# Designing a minibinder for a LytTr domain protein

The target is the LytTr DNA-binding domain-containing protein of Arcicella aurantiaca.

Target sequence: MKRFISKYNPMKKATPHFCEITNDKLFLIRSRKRISLKEIVMLRGEINYTSIHLLSGKVLIVPRTIKIFENLLSSYAFIRTHRAYLVNEYHLQEFDLHKNCVKLTNNMTALISRRRKEAFEHFLD

Starting binder: MLSEEELSKIAKKAIKLLREGKNEEIVSEILKGMSKNDKDNIEWLFANKSGSLKLFFKFKKILRAQQ

This is the structural model for those sequences.
């Protein structure tokens, strides 16, 4: 009954069971924290976790890869500037292509990888 | 305080005007006199609707000039 399985099983791709996004808010299920996406300045990927850097200066630790967050936030203007950085465009203040970094709200910075630099130069055109 | 629908319409209008080019003054006038909260919400909507980092930076420069 393959056809019935695909009809009644519309999501084969993993639904993130550690969080959800509704009404421009990120809900972290385990910690029961609700965070407005507007408050997220950037996400930084570490070896075993992602750190979420908030406008308040607080840092939330989630044991998931930054790639998962990139996919989760794909309908929002979050920009993968580097394999270790996912940046909220709303908080972008300046590109420094000479130093290969972006300047964000509250003097936060994120790196721009060499591979991604050309794409950002195209956006600036 | 503007509704989300009204904020969305303003964000879309600002995107269209900046995409057409040479409308920075018109966009500045549209935003003049709005509360900081309404401007922040429009900025958020602009960022997520424009699909253009270039247009968003133009928009941010307009907002900064007004403080």
């Amino acid at each position: 009954m393959k056809r019935f399985i695909s009809k009644y099983n519309p999501m084969k791709k993993a639904t993130p069971h550690f969080c959800e996004i509704t009404n421009d808010k990120l809900f972290l299920i385990r910690s029961r924290k609700r965070i407005s996406l507007k408050e997220i300045v950037m996400l930084r990927g570490e070896i075993n976790y992602t750190s979420i850097h908030l406008l308040s200066g607080k840092v939330l630790i989630v044991p998931r890869t930054i790639k998962i967050f990139e996919n989760l936030l794909s309908s929002y203007a979050f920009i993968r500037t580097h394999r270790a950085y996912l940046v909220n465009e709303y908080h972008l203040q300046e590109f420094d292509l000479h130093k290969n970094c972006v300047k964000l709200t509250n003097n936060m910075t994120a790196l721009i990888s060499r591979r991604r630099k050309e794409a950002f130069e195209h956006f600036l055109d | 305080m503007l509704s989300e629908e009204e904020l969305s319409k303003i964000a879309k209008k600002a995107i269209k005007l900046l995409r057409e080019g040479k409308n920075e003054e018109i966009v500045s006038e549209i935003l003049k006199g709005m509360s900081k909260n309404d401007k922040d919400n429009i900025e958020w909507l602009f960022a997520n609707k424009s699909g253009s980092l270039k247009l968003f930076f133009k928009f941010k420069k307009i907002l900064r000039a007004q403080q």

Every structure and outcome here reflects a computer's prediction of the interface, not a laboratory measurement.

## Binder helices 3 and 4

Problem: Would you keep the A47V variant or drop it?

Solution: Keep it; predicted binding improves, and it becomes the working design. On binder helix 3, Ala47 rests against the target's Tyr90, while valine also reaches Ala77 and Glu89. Its extra methyl groups probably fill spare room, outweighing a lost hydrogen bond from binder Lys60 to the Tyr90 backbone.

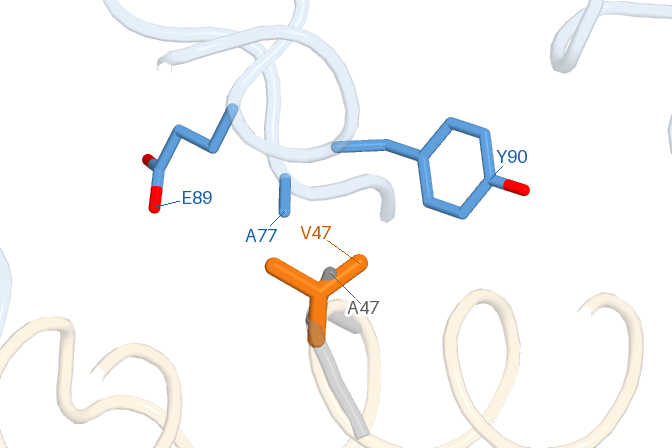
A47V beside target Ala77, Glu89 and Tyr90, with the old side chain gray, the new one orange and target residues blue. These views use one predicted model apiece and draw its polar contacts as dashes; a bond that most other predictions lack is treated as absent in the text.

Problem: Does K54R strengthen or weaken the complex?

Solution: It is predicted to do neither, so Lys54 stays. This helix 4 lysine grazes the target's Phe123 and Asp125, whereas arginine lies against Asp125. Both offer a flexible, positive side chain near an acidic residue, which may make them interchangeable.

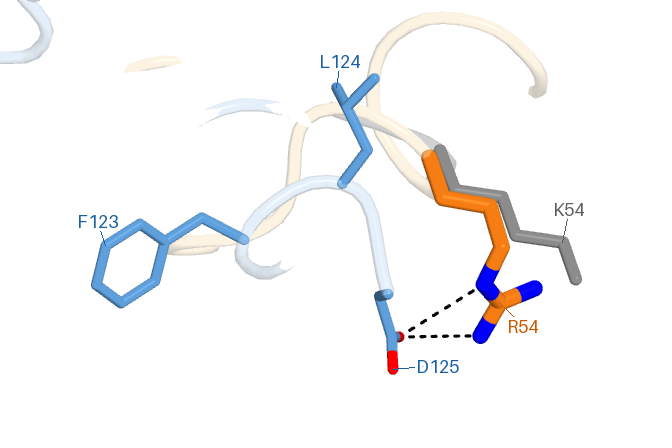
K54R with target Phe123, Leu124 and Asp125.

Problem: How are E43I and G51E together expected to compare with the working design?

Solution: Binding is likely impaired, and both are discarded. Isoleucine at binder position 43 leans on the target's Tyr90 just as glutamate does, and loop position 51 has no lasting target contact either way. The contacts do not explain the decline.

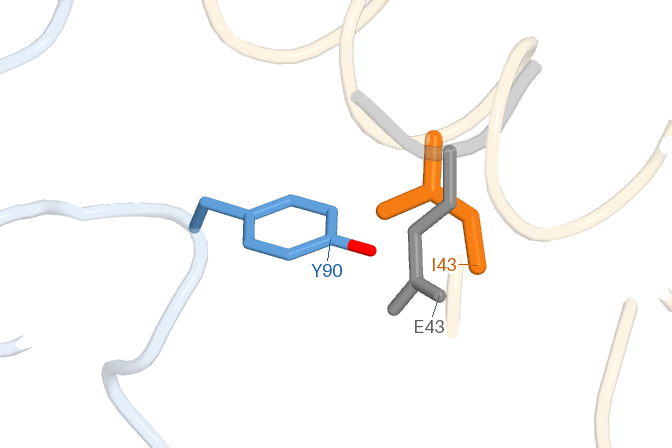
E43I beside target Tyr90.

Problem: If the variant with S52L and F57A were built, would it beat the working design?

Solution: Probably not; it is predicted to fall far short. On helix 4, Phe57 sits against the target's Phe95, a contact alanine loses. Binder loop residue 52, previously free of the target, now brushes Glu89. Binder Phe56 gains contact with Glu89, while Leu53 loses the target's Leu92. The missing hydrophobic bulk at 57 is a plausible cause, though the mutations are not separated.

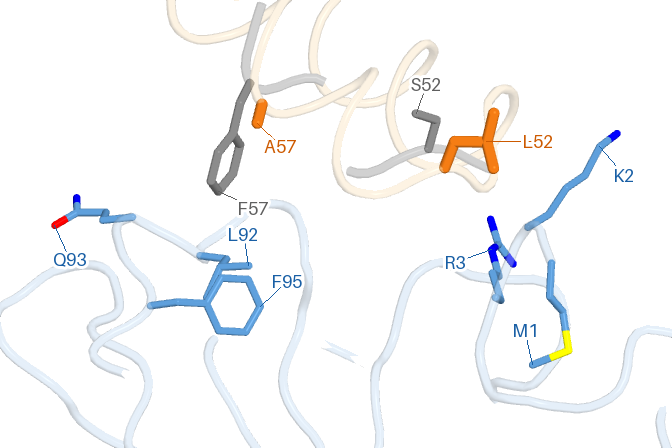
F57A and S52L, with target residues including Leu92, Gln93 and Phe95.

Problem: Is predicted binding worse or better with L53F?

Solution: Worse, so leucine stays. Leu53 on helix 4 meets the target's Glu89 and Leu92. Phenylalanine keeps Glu89 and trades Leu92 for Ile79, Phe120 and Phe123, while binder Phe57 gains the target's Leu124. The added contacts do not account for the result; perhaps the rigid ring fits this hydrophobic patch less comfortably.

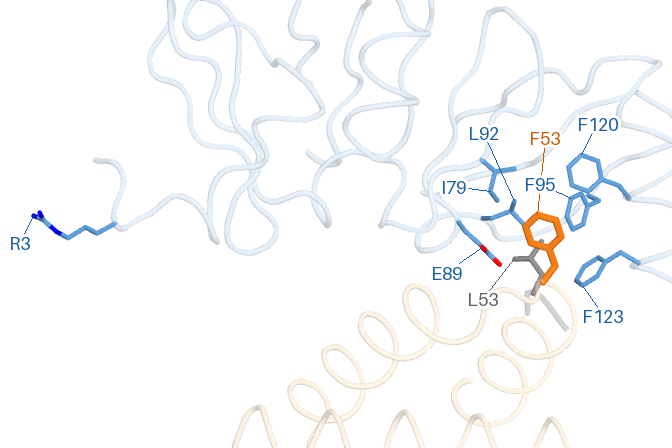
L53F among target residues including Ile79, Glu89, Leu92, Phe120 and Phe123.

## Around the target's Ala77 and Tyr90

Problem: Would you keep or drop a variant combining E43G, V47H and K54H?

Solution: Drop it; predicted binding suffers badly, and the binder cannot be placed reliably. In the working design, Glu43 and Val47 both touch the target's Tyr90, and Lys54 skims Phe123 and Asp125. Glycine may loosen helix 3 and histidine may crowd valine's site, but no single mutation can be blamed.

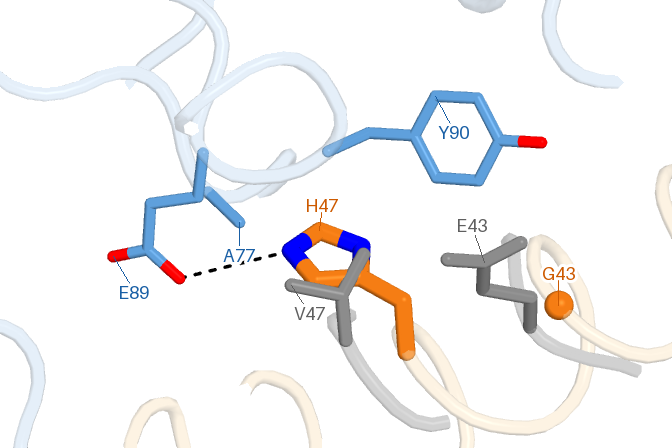
V47H and E43G with target Ala77, Glu89 and Tyr90.

Problem: Does N48F strengthen or weaken the complex?

Solution: It weakens the modelled complex and is set aside. Asn48 on helix 3 rests on the target's Tyr76 and hydrogen-bonds to the Ala77 backbone. With phenylalanine the binder docks differently, placing the ring against target Ile112, Arg116, Lys117, Phe120 and Leu124. This side chain cannot make the hydrogen bond, suggesting that the original site prefers a polar partner.

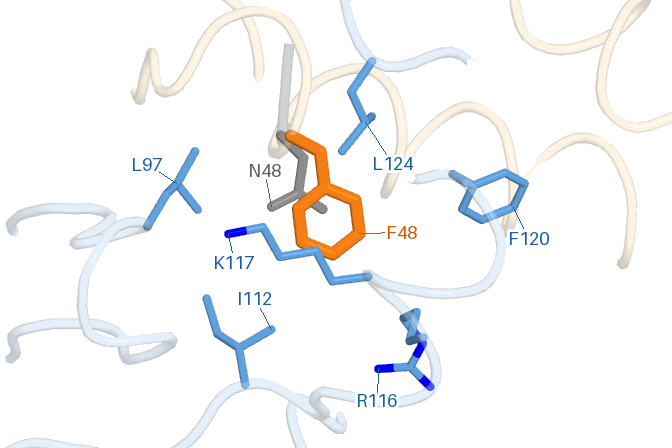
N48F near target Ile112, Arg116, Lys117, Phe120 and Leu124, with the old binder laid onto the new pose.

Problem: What is the expected outcome of V47P, G51L and F56H together?

Solution: Binding is likely much impaired, with no trustworthy arrangement of the complex, so none is kept. Binder Val47 and Phe56 both contact the target's Tyr90 beforehand, while Gly51 stays clear. Proline tends to break helices and could disrupt helix 3, though the other mutations may contribute.

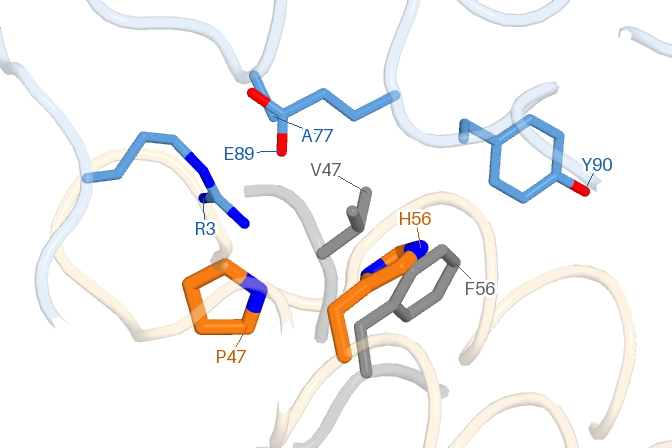
V47P and F56H laid onto the earlier pose, near target Ala77, Glu89 and Tyr90.

Problem: If built, would the variant with N48Q and F56I outdo the working design?

Solution: Most likely, yes, by a wide predicted margin, and it becomes the working design. Binder Gln48 preserves the hydrogen bond to the target's Ala77 backbone but leaves Tyr76. On helix 4, Phe56 lies against target Tyr90, whereas isoleucine only grazes Glu89. Binder Lys60 regains its bond to the Tyr90 backbone, although Val47 loses Ala77 and Leu53 loses Leu92. Removing the ring may give Lys60 room, but this variant cannot apportion the credit.

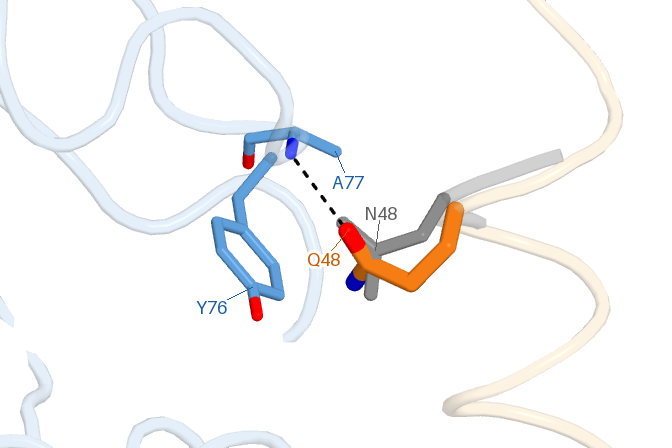
N48Q with target Tyr76 and Ala77.

## Helix 4 and its surroundings

Problem: Is predicted binding worse or better with L7K, K54R and F57M?

Solution: Better, and the working design takes all three. Binder position 7, on helix 1, has no stable target contact before or after. Lys54 touches the target's Phe123 and forms a salt bridge with Asp125, while arginine only brushes them. Phe57 covers target Leu92, Gln93 and Phe95; methionine retains just Phe95. Its flexibility may suit that surface, but the thinner contacts leave the gain unexplained.

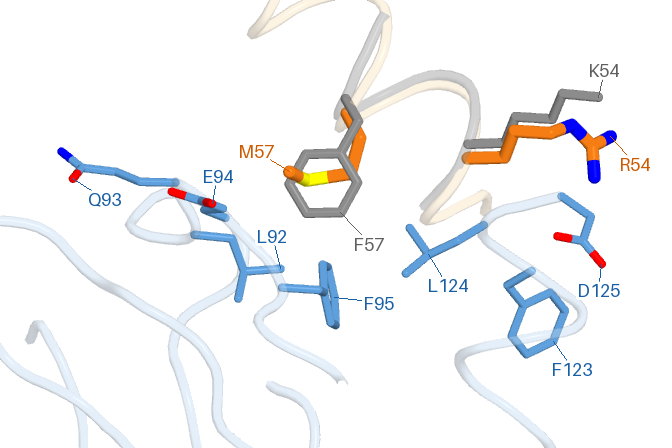
F57M and K54R, with target residues including Leu92, Gln93, Phe95, Phe123 and Asp125.

Problem: Would you keep R64K or drop it?

Solution: Either way; predicted binding hardly shifts, and Arg64 remains. Near the end of helix 4, arginine just reaches the target's Gln93, and lysine makes no persistent contact. That marginal touch appears to matter little.

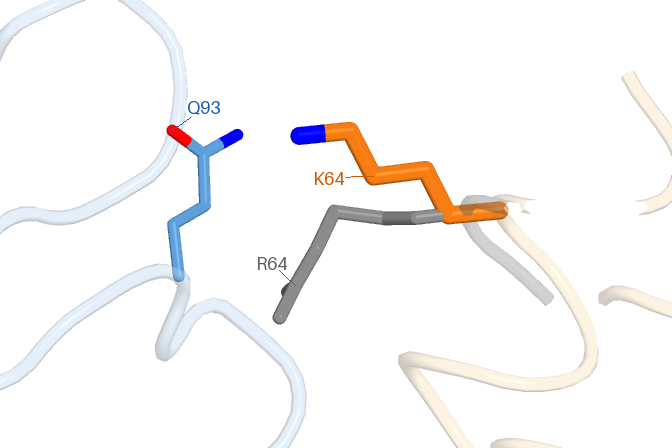
R64K near target Gln93.

Problem: Do Q48N and R54K together strengthen or weaken the complex?

Solution: Neither, by prediction, so the working design stands. Binder Asn48 keeps glutamine's hydrogen bond to the target's Ala77 backbone and adds contact with Tyr76. Lys54 settles on target Phe123, where arginine skims Phe123 and Asp125. Each swap conserves its chemistry, an amide or a positive charge, which probably explains the tie.

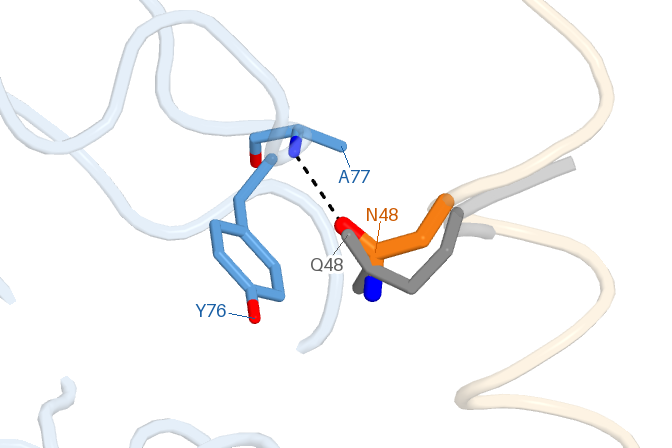
Q48N beside target Tyr76 and Ala77.

## Helix 3 and the target's Glu89 to Leu92 stretch

Problem: How is a variant with V47M, Q48L and I56Y expected to fare?

Solution: Binding is likely far poorer, with no dependable docking, and the variant is dropped. In the working design, Val47 and Ile56 meet the target's Glu89, and Gln48 bonds to the Ala77 backbone. Leucine cannot supply that bond, and methionine and tyrosine add bulk; any of these could be responsible.

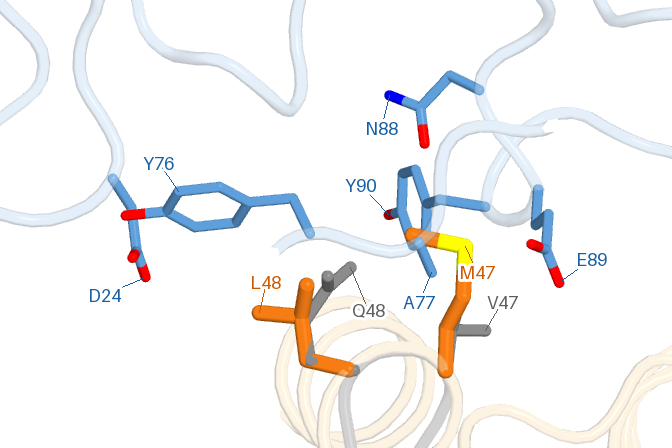
Q48L and V47M laid onto the earlier pose, near target residues including Tyr76, Ala77, Glu89 and Tyr90.

Problem: Would a W44G variant beat the working design?

Solution: Probably not; it is predicted to trail far behind. Trp44 on helix 3 hydrogen-bonds to the target's Asp24 and nestles against Leu37, Lys38, Tyr76 and Tyr90. Glycine keeps only a faint touch on Tyr90, and binder Gln48 loses its bond to Ala77. The indole, a broad ring system with a hydrogen-bond donor, appears to anchor this helix.

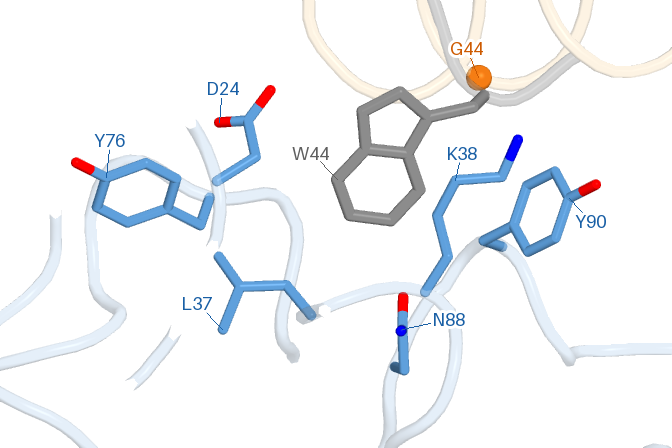
W44G among target residues including Asp24, Leu37, Lys38, Tyr76 and Tyr90.

Problem: Is predicted binding worse or better with V47A?

Solution: Worse, so valine stays. Binder Val47 presses on the target's Glu89 and Tyr90, while alanine merely grazes Ala77 and Tyr90. This mirrors A47V and supports the idea that a small branched side chain fills the space better than a lone methyl.

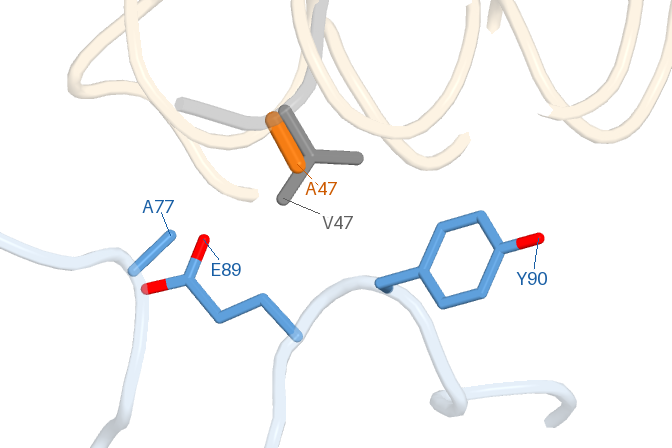
V47A with target Ala77, Glu89 and Tyr90.

Problem: Would you keep or drop V47L, L53A and K60L as a set?

Solution: Drop them; predicted binding falls sharply, and the binder's placement becomes uncertain. Beforehand, Val47 meets the target's Glu89 and Tyr90, Leu53 touches Phe95 and Phe120, and Lys60 on helix 4 hydrogen-bonds to the backbone of Glu89, Tyr90 and Leu92. The set enlarges a snug side chain, shrinks a hydrophobic one and removes a donor, so several causes are plausible.

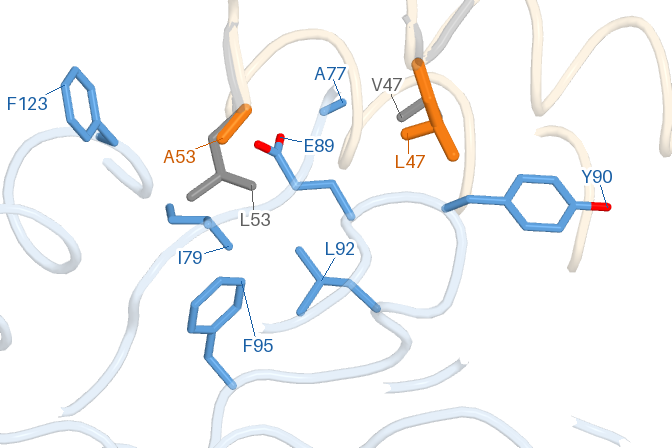
L53A and V47L laid onto the earlier pose, near target residues including Glu89, Tyr90, Leu92 and Phe95.

Problem: Do N41Y and K60Y together strengthen or weaken the complex?

Solution: They greatly weaken the modelled complex and are rejected. On helix 3, Asn41 hydrogen-bonds to the target's Lys38, while tyrosine only brushes Asp24. Binder Tyr60 still bonds to the backbone of target Glu89 and Tyr90 and rests on Tyr90, but loses Leu92. Binder Met57 also leaves Phe95. A neutral hydroxyl may replace lysine's charged amine poorly, though the loss at 41 could matter as much.

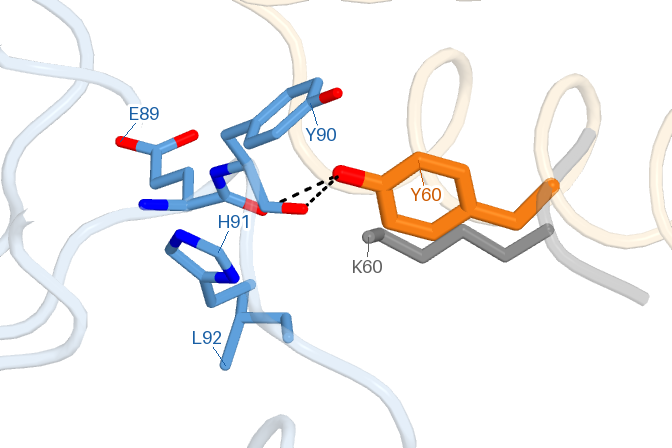
K60Y with target Glu89, Tyr90, His91 and Leu92.

Problem: What is the expected outcome of Q48N alone?

Solution: Binding is likely comparable, and Gln48 stays. Either binder amide bonds to the target's Ala77 backbone, and asparagine's extra contact with Tyr76 brings no clear benefit. This suggests that the earlier gain from N48Q with F56I came mainly from F56I, although the binder has changed since.

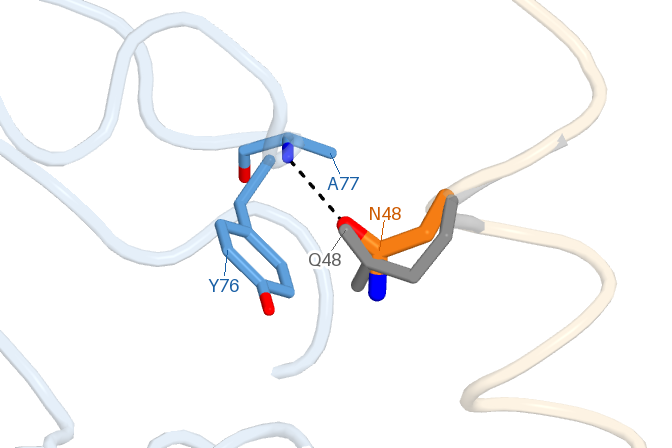
Q48N next to target Tyr76 and Ala77.

Problem: If built, would a variant with D40Y and E43W surpass the working design?

Solution: Probably not; predicted binding is far weaker, no convincing complex emerges, and both are dropped. On helix 3, Asp40 lightly touches the target's Lys38 and Tyr90, and Glu43 lies against Tyr90. Large aromatics may crowd this edge, or the lost negative charges may matter; the variant cannot distinguish these.

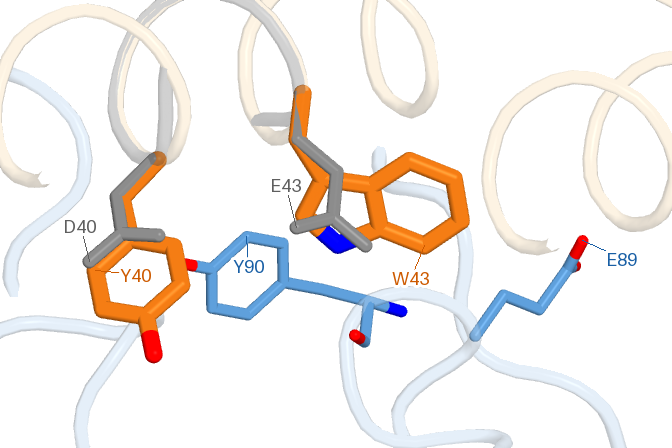
D40Y and E43W laid onto the earlier pose, near target Glu89 and Tyr90.

## What this target wants

The best design carries L7K, A47V, N48Q, K54R, F56I and F57M. It is predicted to bind far better than the starting binder, with a confidently modelled interface.

Final sequence: MLSEEEKSKIAKKAIKLLREGKNEEIVSEILKGMSKNDKDNIEWLFVQKSGSLRLIMKFKKILRAQQ

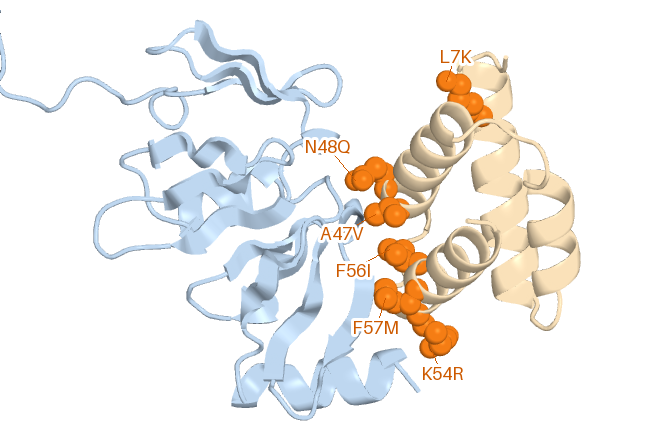
The whole final complex, with the target pale blue, the binder pale orange and side chains that differ from the start as orange spheres.

On binder helix 3, the predictions favor tryptophan at 44, against the target's Asp24, Leu37, Lys38, Tyr76 and Tyr90. They favor compact valine at 47, against Glu89 and Tyr90, and either amide at 48 to bond with the Ala77 backbone. Binder Asn41, bonded to target Lys38, and Glu43, against Tyr90, seem worth retaining, though neither is tested alone.

On helix 4, they favor leucine at 53, facing the target's Phe95 and Phe120, and isoleucine at 56, beside Glu89. Position 57 appears to need a sizeable hydrophobic group such as methionine against target Phe95, and 60 a lysine for the backbone of Glu89, Tyr90 and Leu92. The evidence for 56, 57 and 60 comes from combined mutations. Binder positions 54 and 64 accept lysine or arginine.

The predictions argue against glycine at 44, alanine at 47, and phenylalanine at 48 or 53. Less directly, they discourage proline or larger side chains at 47, and aromatics at 40, 41, 43 and 60. On this surface, fit and backbone hydrogen bonds appear to count for more than added bulk.